# Side-chain swaps in a minibinder against an HDOD domain

The target is an HDOD domain family protein from an endosymbiont of *Riftia pachyptila*.

Target sequence: MIEVGMKKHILFVDDEPNVLAGLRRSLRTQRAEWQMAFCDGARDALELIDQTHFDAVVTDMRMPGMDGGELLNRLAEKHPDTVRIVLSGHSDQETIMRSVGPAHQYLNKPCEVDVLKRVLARAFSCVSCWAVKRSSR

Starting binder: SEEDEGLSPIEIVSAILFDAQIGKIDPKNLEEEDIEKLAKNFKKMSYKLFLQFRKELKKILPDNFDEIIKKLPPERQ

Backbone model:
């Protein structure tokens, strides 16, 4: 089922154009299964998230203005069902502490594309089944 | 673990916790392999970062919390 209204929608956020271009190229084979958007800053990302549904957000940690931790804090409050993933560099430990809780998963940069594909695919396969059963109200 | 070569403790711990949240792992009854992996990587974290993830561990895996914590050095229990 390629285009039956069940295609997962993913937002990638990173202020470096070459990183976004690399992700777009490396993930091109996933366009059959995923709808992907690319955004170069956290504030623009928040605007998109308020206007359009996303199943997952993958954000860089360090960005000018609002960093990825603050982005994910806001996302966790407004859209708790959206999967939240952080890409962080080796020297980001203090910055990472600000996102513990709001972020679901952390991946080191540079992130191998196959790792990113696997993480996202796993996240999409079971999230609503367990959440629905656990919250049985 | 050796299959996780090059992965940081944060990557490994967050992956296990997330798998529990999305139903890939039973949050009421973790396998011993995952318990040992969590304990191993909690030992490697800085103390401040460990305290943050300890809070997440209690929230996400309350039924296995004590079992995991008991495998840690006394100063982390």
């Amino acid at each position: 089922m390629i285009e039956v209204g069940m295609k997962k929608h993913i937002l990638f956020v990173d202020d470096e154009p070459n990183v976004l271009a690399g992700l777009r190229r490396s993930l091109r084979t996933q366009r059959a299964e995923w709808q992907m958007a690319f955004c170069d800053g956290a504030r623009d990302a928040l605007e998109l998230i308020d206007q359009t549904h996303f199943d997952a957000v993958v954000t860089d940690m360090r960005m000018p203005g609002m960093d990825g931790g603050e982005l994910l804090n806001r996302l966790a409050e407004k859209h708790p069902d959206t999967v939240r993933i952080v890409l962080s560099g080796h020297s980001d430990q203090e910055t990472i502490m600000r996102s513990v809780g709001p972020a679901h998963q952390y991946l080191n940069k540079p992130c191998e594309v196959d790792v990113l594909k696997r993480v996202l695919a796993r996240a999409f396969s079971c999230v609503s089944c367990w959440a629905v059963k656990r919250s049985s109200r | 673990s050796e299959e996780d070569e090059g992965l940081s403790p944060i990557e490994i711990v967050s992956a296990i916790l997330f798998d529990a949240q999305i139903g890939k792992i039973d949050p009421k009854n973790l396998e011993e392999e995952d318990i040992e992996k969590l304990a191993k990587n909690f030992k490697k974290m800085s103390y401040k970062l460990f305290l943050q993830f300890r809070k997440e561990l209690k929230k996400i895996l309350p039924d296995n919390f004590d079992e995991i914590i008991k495998k840690l050095p006394p100063e982390r229990q």

Every structure and binding outcome here is a computer prediction, with nothing measured.

## p.Ile10Pro/p.Glu11Thr

Q: If the starting binder acquires these swaps, which way does binding move?

A: Probably nowhere; predicted binding stays about level, and neither swap is kept. In the binder's first helix, Pro10 meets target Ile96, where isoleucine met Tyr106. Thr11 retains a hydrogen bond to target Asn108 but loses the one to its backbone, while binder Gly6 gains a bond to Asn108, perhaps compensating.

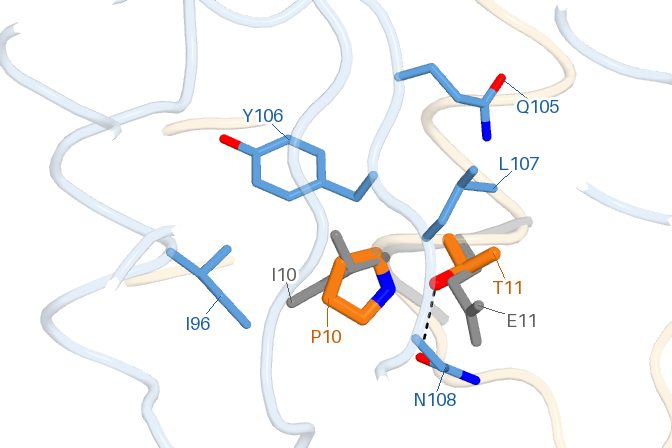
p.Ile10Pro/p.Glu11Thr near target Ile96, Tyr106 and Asn108, with old side chains gray, new ones orange and target residues blue. The close-ups each come from a single predicted structure, whose polar contacts are dashed; the description keeps to bonds found in a majority of the models.

## p.Glu11Lys/p.Ser46Leu

Q: Would you expect this pair to help the binder engage?

A: No, it should hinder engagement badly, with no reliable complex predicted. Glu11 accepts hydrogen bonds from target Asn108, a job lysine's side chain cannot do. The binder's loop residue Ser46 only grazes target Gln93, but its replacement may also matter.

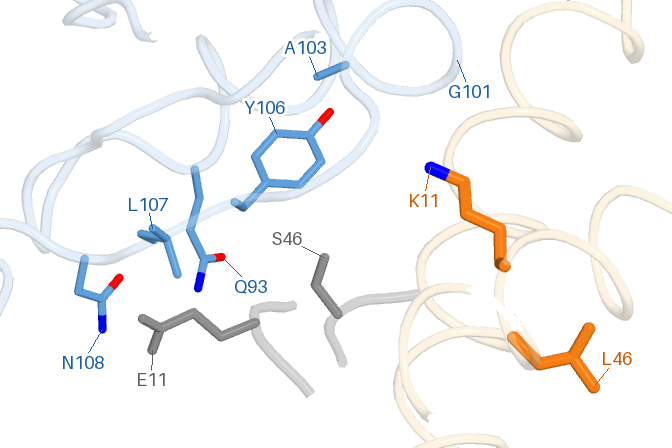
p.Glu11Lys/p.Ser46Leu laid onto the earlier pose, near target Gln93 and Asn108.

## p.Gln52Ala/p.Glu56Lys

Q: Could these swaps weaken the interaction?

A: Unlikely; they are predicted to strengthen it, giving a new best design so far. In the binder's third helix, Ala52 keeps glutamine's contact with target Val100 and adds Met97. Glu56 merely rested against target Gly101, whereas Lys56 hydrogen-bonds to the backbone of Val100 and Ala103. Carbonyls exposed at a helix end plausibly suit lysine, though either swap could drive the gain.

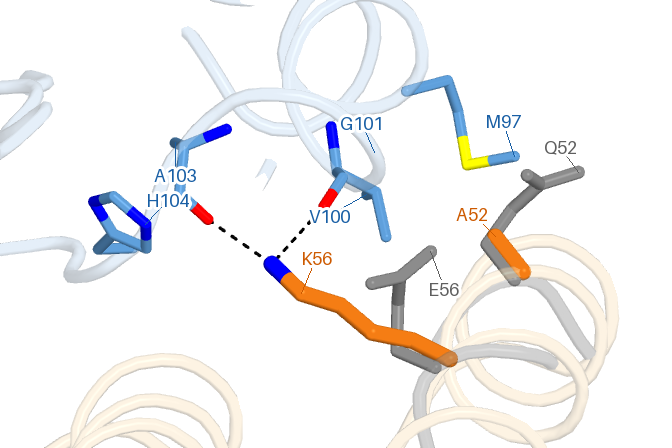
p.Gln52Ala/p.Glu56Lys beside target Met97, Val100 and Ala103.

## p.Phe18Leu/p.Asp19Tyr

Q: If we introduce these swaps, should the binder improve?

A: No, expect a steep decline in predicted binding. Phe18, in the binder's first helix, spans target Val83, His104 and Ala123, while the smaller leucine reaches only His104. Tyr19 lies against target Arg122 but forfeits aspartate's salt bridge, and the binder shifts position.

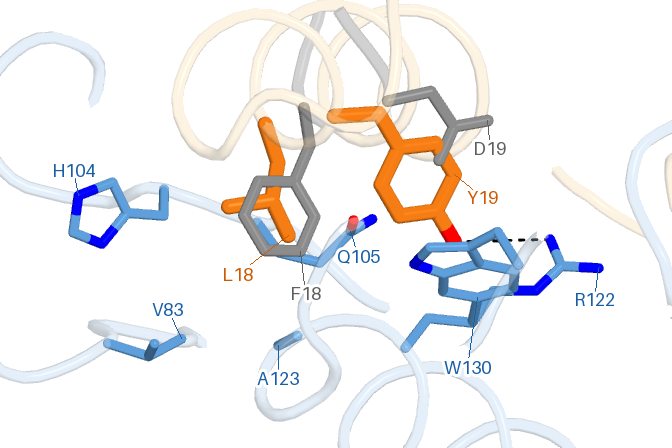
p.Phe18Leu/p.Asp19Tyr near target Val83, His104, Arg122 and Ala123.

## p.Glu11Leu/p.Ala15Leu/p.Leu49Asn

Q: Where does binding go if the best design so far takes these swaps?

A: Sharply downward, most likely, and the modelled placement becomes uncertain. Leu11 cannot reproduce glutamate's hydrogen bonds to target Asn108, Leu15 adds bulk near target Gln105, and Asn49 makes a hydrophobic contact with target Met97 polar. Any of these could hurt.

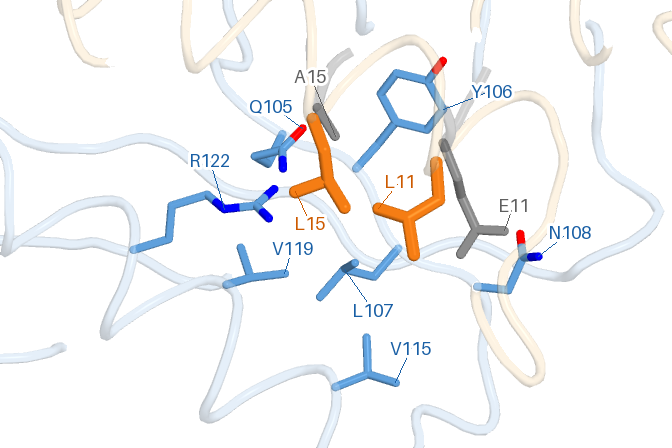
p.Glu11Leu/p.Ala15Leu near target Gln105, Asn108 and Arg122.

## p.Gln21Arg/p.Lys48Gln

Q: Should this pair help the binder engage?

A: No, predicted engagement seems unaffected, and neither swap is kept. Binder Arg21 makes firmer contact with target His104 than glutamine did, but brings positive charge near target Arg84. Binder Gln48 loosens lysine's contact with target Met97. Small gains and losses may cancel.

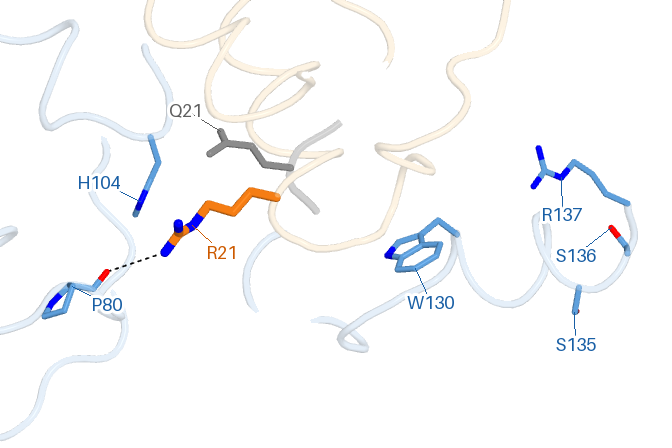
p.Gln21Arg near target His104 and Ser135.

## p.Gln21Phe/p.Lys24Ala

Q: Might these swaps weaken the interaction?

A: Yes, the prediction is much weaker, with no dependable docking. Lys24, in a binder loop, lies along target Arg122 and hydrogen-bonds to Ser125; alanine lacks both the reach and the amine. Phe21 also puts a ring where glutamine only brushed target His104 and Ser135.

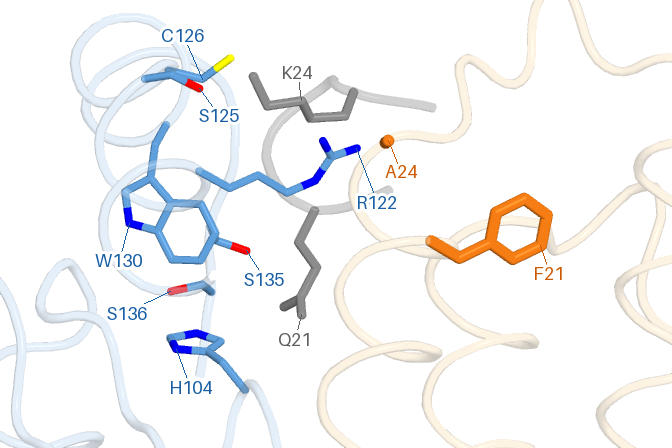
p.Gln21Phe/p.Lys24Ala laid onto the earlier pose, near target His104, Arg122 and Ser125.

## p.Gly23Ser/p.Lys24Tyr

Q: Should we expect a better binder from these swaps?

A: No, expect a large drop, with no trustworthy arrangement computed. Tyr24 replaces the flexible lysine that reaches target Ser125. Binder Gly23 makes no consistent target contact, but glycine may allow a loop shape that serine resists.

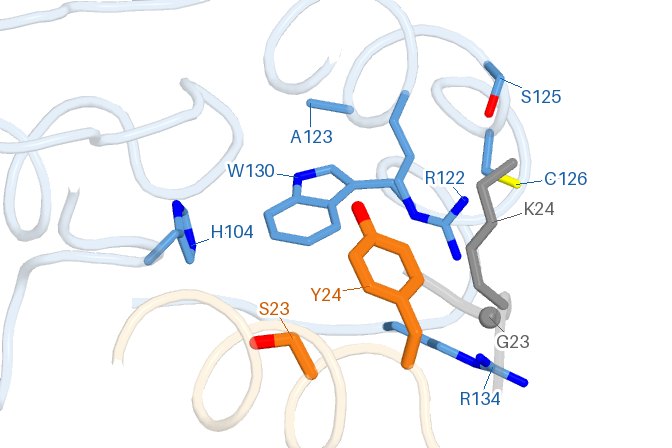
p.Gly23Ser/p.Lys24Tyr laid onto the earlier pose, near target Arg122, Ser125 and Cys126.

## p.Gly23Glu/p.Ala52Ile

Q: Which direction does binding take with this pair?

A: Far downward, most likely; the prediction settles on no clear complex. Binder Ala52 sits against target Met97 and Val100. The longer glutamine once fitted here, so any trouble from isoleucine may lie in its branching near the backbone. Losing the loop's Gly23 is another possible cause.

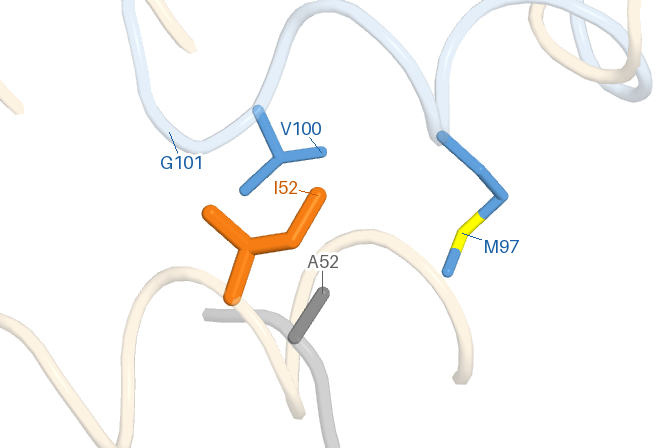
p.Ala52Ile laid onto the earlier pose, beside target Met97 and Val100.

## p.Glu11Thr/p.Asp19Gln/p.Lys48Tyr

Q: Would you expect this trio to aid engagement?

A: No, it should be a major hindrance, leaving the predicted fit in doubt. Gln19 removes the charge that pairs with target Arg122, and Tyr48 puts a ring where lysine meets target Met97. Thr11 was tolerated in the first candidate, which points toward the other swaps or the combination.

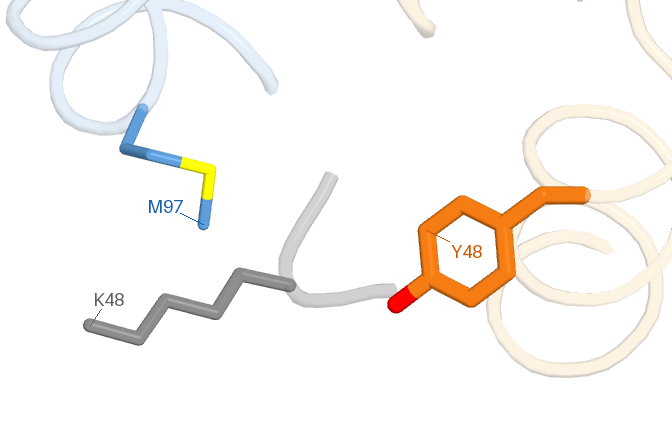
p.Lys48Tyr laid onto the earlier pose, beside target Met97.

## p.Glu3Phe/p.Ala15Gly

Q: Could this pair weaken the interaction?

A: Unlikely; predicted binding strengthens, and both swaps join the best design so far. Glu3, near the binder's N-terminus, had no lasting partner, while Phe3 rests on target Arg118, a pairing that suits aromatic rings. Gly15, like alanine, only skims target Gln105, but may allow a closer approach: binder Glu11 gains a backbone hydrogen bond to Gln105. Binder Leu49 also picks up target Ile96, while Lys48 leaves target Met97.

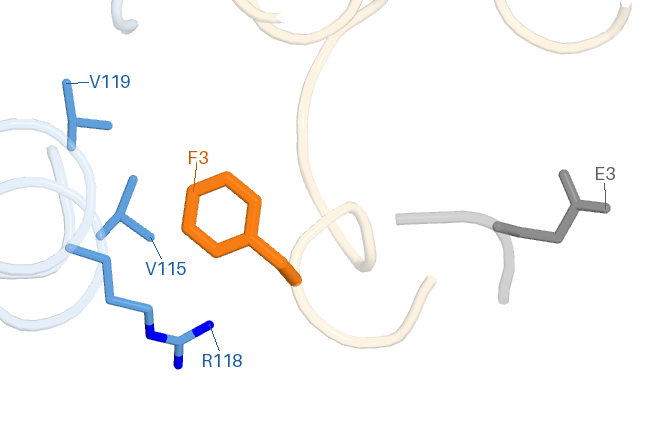
p.Glu3Phe beside target Arg118, with the old binder laid onto the new pose.

## p.Phe18Leu/p.Ile22Tyr

Q: If we make these swaps, should the binder improve?

A: No, expect a large predicted decline. Leu18 again gives up target Val83 and Ala123. Binder Ile22 only lightly touched target Arg122, Ala123 and Cys126; Tyr22 instead reaches Val83 and His104, but a ring arriving from this position apparently cannot stand in for Phe18.

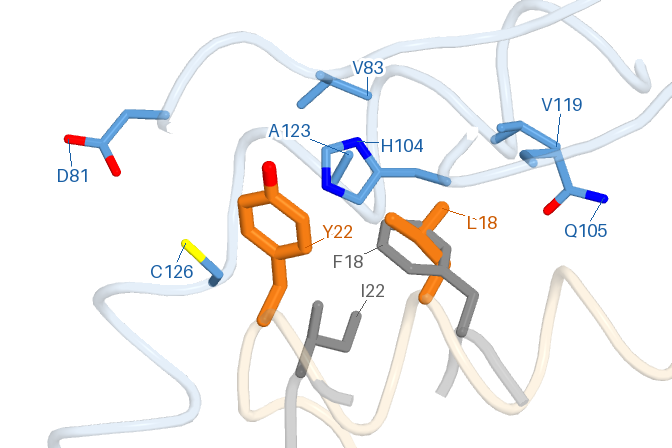
p.Phe18Leu/p.Ile22Tyr near target Val83, His104 and Ala123.

## p.Glu11Ile/p.Asp19Trp

Q: Suppose the best design so far gains these swaps; where does binding head?

A: Steeply downward, by prediction. Ile11 keeps the backbone bond to target Gln105 but loses Tyr106 and Asn108. Trp19 covers target Arg122, Ala123 and Cys126 at the cost of the salt bridge. The binder shifts, Phe3 leaves target Arg118, and hydrogen bonds to target Ser125 and Gln93 disappear. The added hydrophobic surface seems a poor trade.

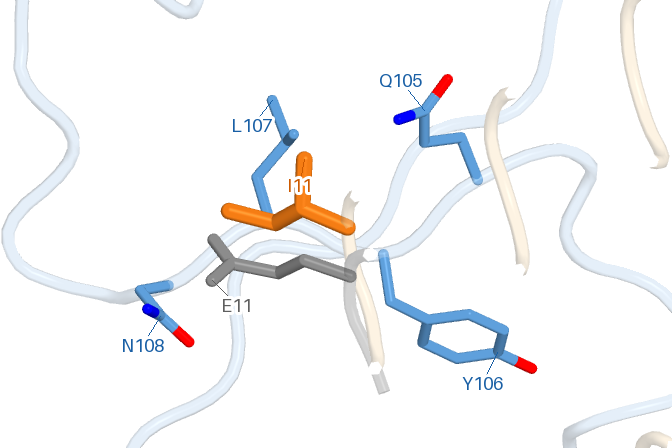
p.Glu11Ile beside target Gln105, Tyr106, Leu107 and Asn108.

## p.Ser8Arg/p.Ile22Trp

Q: Would these swaps help the binder engage?

A: No, they should hinder predicted engagement greatly. In the binder's opening loop, Arg8 hydrogen-bonds to target Ser88, Gly89 and Asn108, where serine hardly made contact. Trp22 meets target Asp81 and bonds to His104. Binder Lys24 loses target Ser125 and Leu49 loses target Ile96, but the contacts do not clearly explain so large a fall.

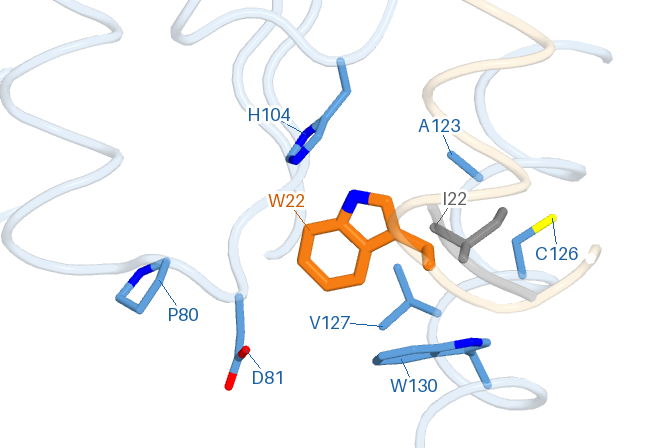
p.Ile22Trp near target Asp81 and His104.

## p.Phe18Leu/p.Lys24Ile/p.Lys56Glu

Q: Could this trio weaken the interaction?

A: Yes, it likely does; predicted binding is plainly worse. Leu18 once more holds only target His104. Ile24 stays against target Arg122 but cannot hydrogen-bond to Ser125, and Glu56 surrenders the bonds to the target's Val100 and Ala103 backbone. New contacts, including binder Pro27 with target Trp130, apparently fall short of compensating.

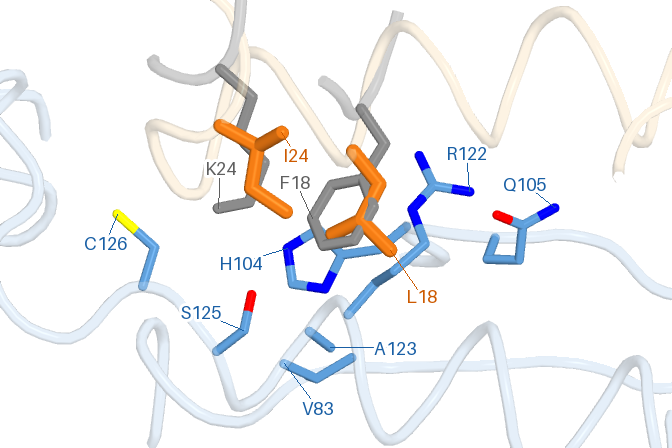
p.Phe18Leu/p.Lys24Ile near target His104, Arg122 and Ser125.

## p.Ile10Glu/p.Asp19Ser/p.Ile22Val

Q: Should we expect improvement from these swaps?

A: Yes, improvement is predicted, and all three enter the best design so far. Glu10 keeps target Ile96 but leaves Tyr106. Ser19 replaces the salt bridge to target Arg122 with a hydrogen bond, and Val22 remains only lightly engaged. Smaller side chains may let Arg122 settle against the binder's helix, since it now also meets Phe18 and bonds to Gly15's backbone.

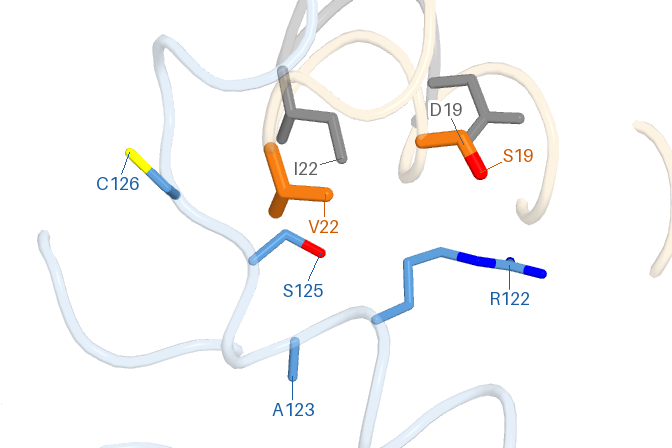
p.Asp19Ser/p.Ile22Val near target Arg122 and Cys126.

## p.Gly15Phe/p.Ile25Ser

Q: Which way does binding move with these swaps?

A: Far downward, most likely, with no convincing complex modelled. A rigid ring at binder position 15 may crowd target Arg122, which bonds to the backbone there. Ile25 scarcely reaches target Trp130, though changing it to serine could unsettle the binder's own loop.

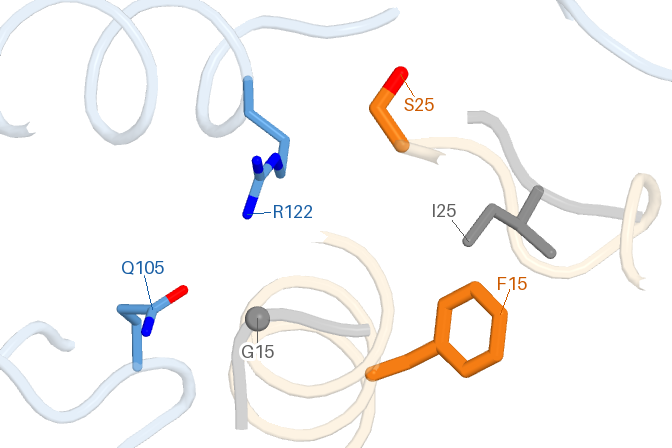
p.Gly15Phe/p.Ile25Ser laid onto the earlier pose, near target Gln105 and Arg122.

## p.Gly15Gln/p.Ser46Asn

Q: Would you expect this pair to help engagement?

A: Yes, it is predicted to help, and both swaps are kept. Flexible Gln15 lies against target Arg122 in place of glycine's backbone bond, while Asn46 drops serine's hydrogen bond to target Gln93. The binder shifts: Glu5 gains a backbone bond to target Arg118, and Glu10 leaves target Ile96 for Tyr106 and Asn108, as Glu11 loses some of its hold on both. The benefit may come from this reseating as a whole.

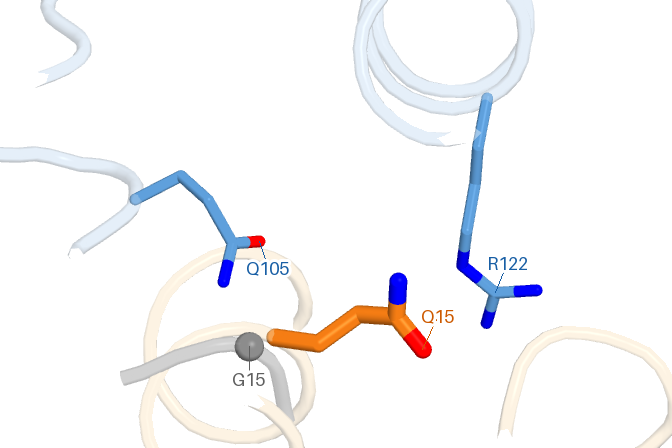
p.Gly15Gln beside target Gln105 and Arg122.

## The final design

The best design overall carries p.Glu3Phe/p.Ile10Glu/p.Ala15Gln/p.Asp19Ser/p.Ile22Val/p.Ser46Asn/p.Gln52Ala/p.Glu56Lys. It is predicted to bind far better than the starting binder, with a confidently modelled interface.

Final sequence: SEFDEGLSPEEIVSQILFSAQVGKIDPKNLEEEDIEKLAKNFKKMNYKLFLAFRKKLKKILPDNFDEIIKKLPPERQ

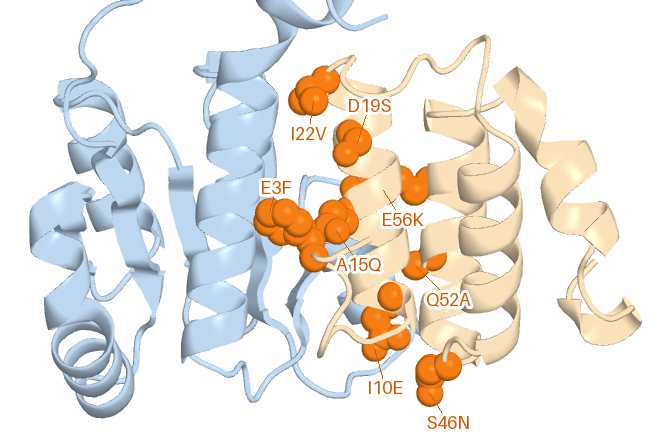
The whole final complex, target pale blue and binder pale orange, with side chains that differ from the start as orange spheres.

## What this target wants

Swaps always came in groups, so these preferences are inferences. Along the target's Gln105–Asn108 strand, the predictions favor hydrogen-bonding partners, supplied by binder Ser8, Glu10, Glu11 and Ser14. They also favor Phe18 across target Val83, His104 and Ala123; every candidate with leucine there loses ground.

On the binder's third helix, they favor hydrophobic Leu49, Ala52 and Phe53 against target Ile96, Met97, Val100 and Tyr106, with Lys56 bonding to the nearby target backbone. Around target Arg122, they favor Phe3, a flexible or tiny residue at 15, and modest side chains at 19 and 22, where a salt bridge is optional.

The predictions argue against large rings at binder positions 15, 19 and 22, hydrophobic or positive residues at 11, and replacing the loop's Gly23 or Lys24, which end up contacting target Lys133 and Cys126 respectively.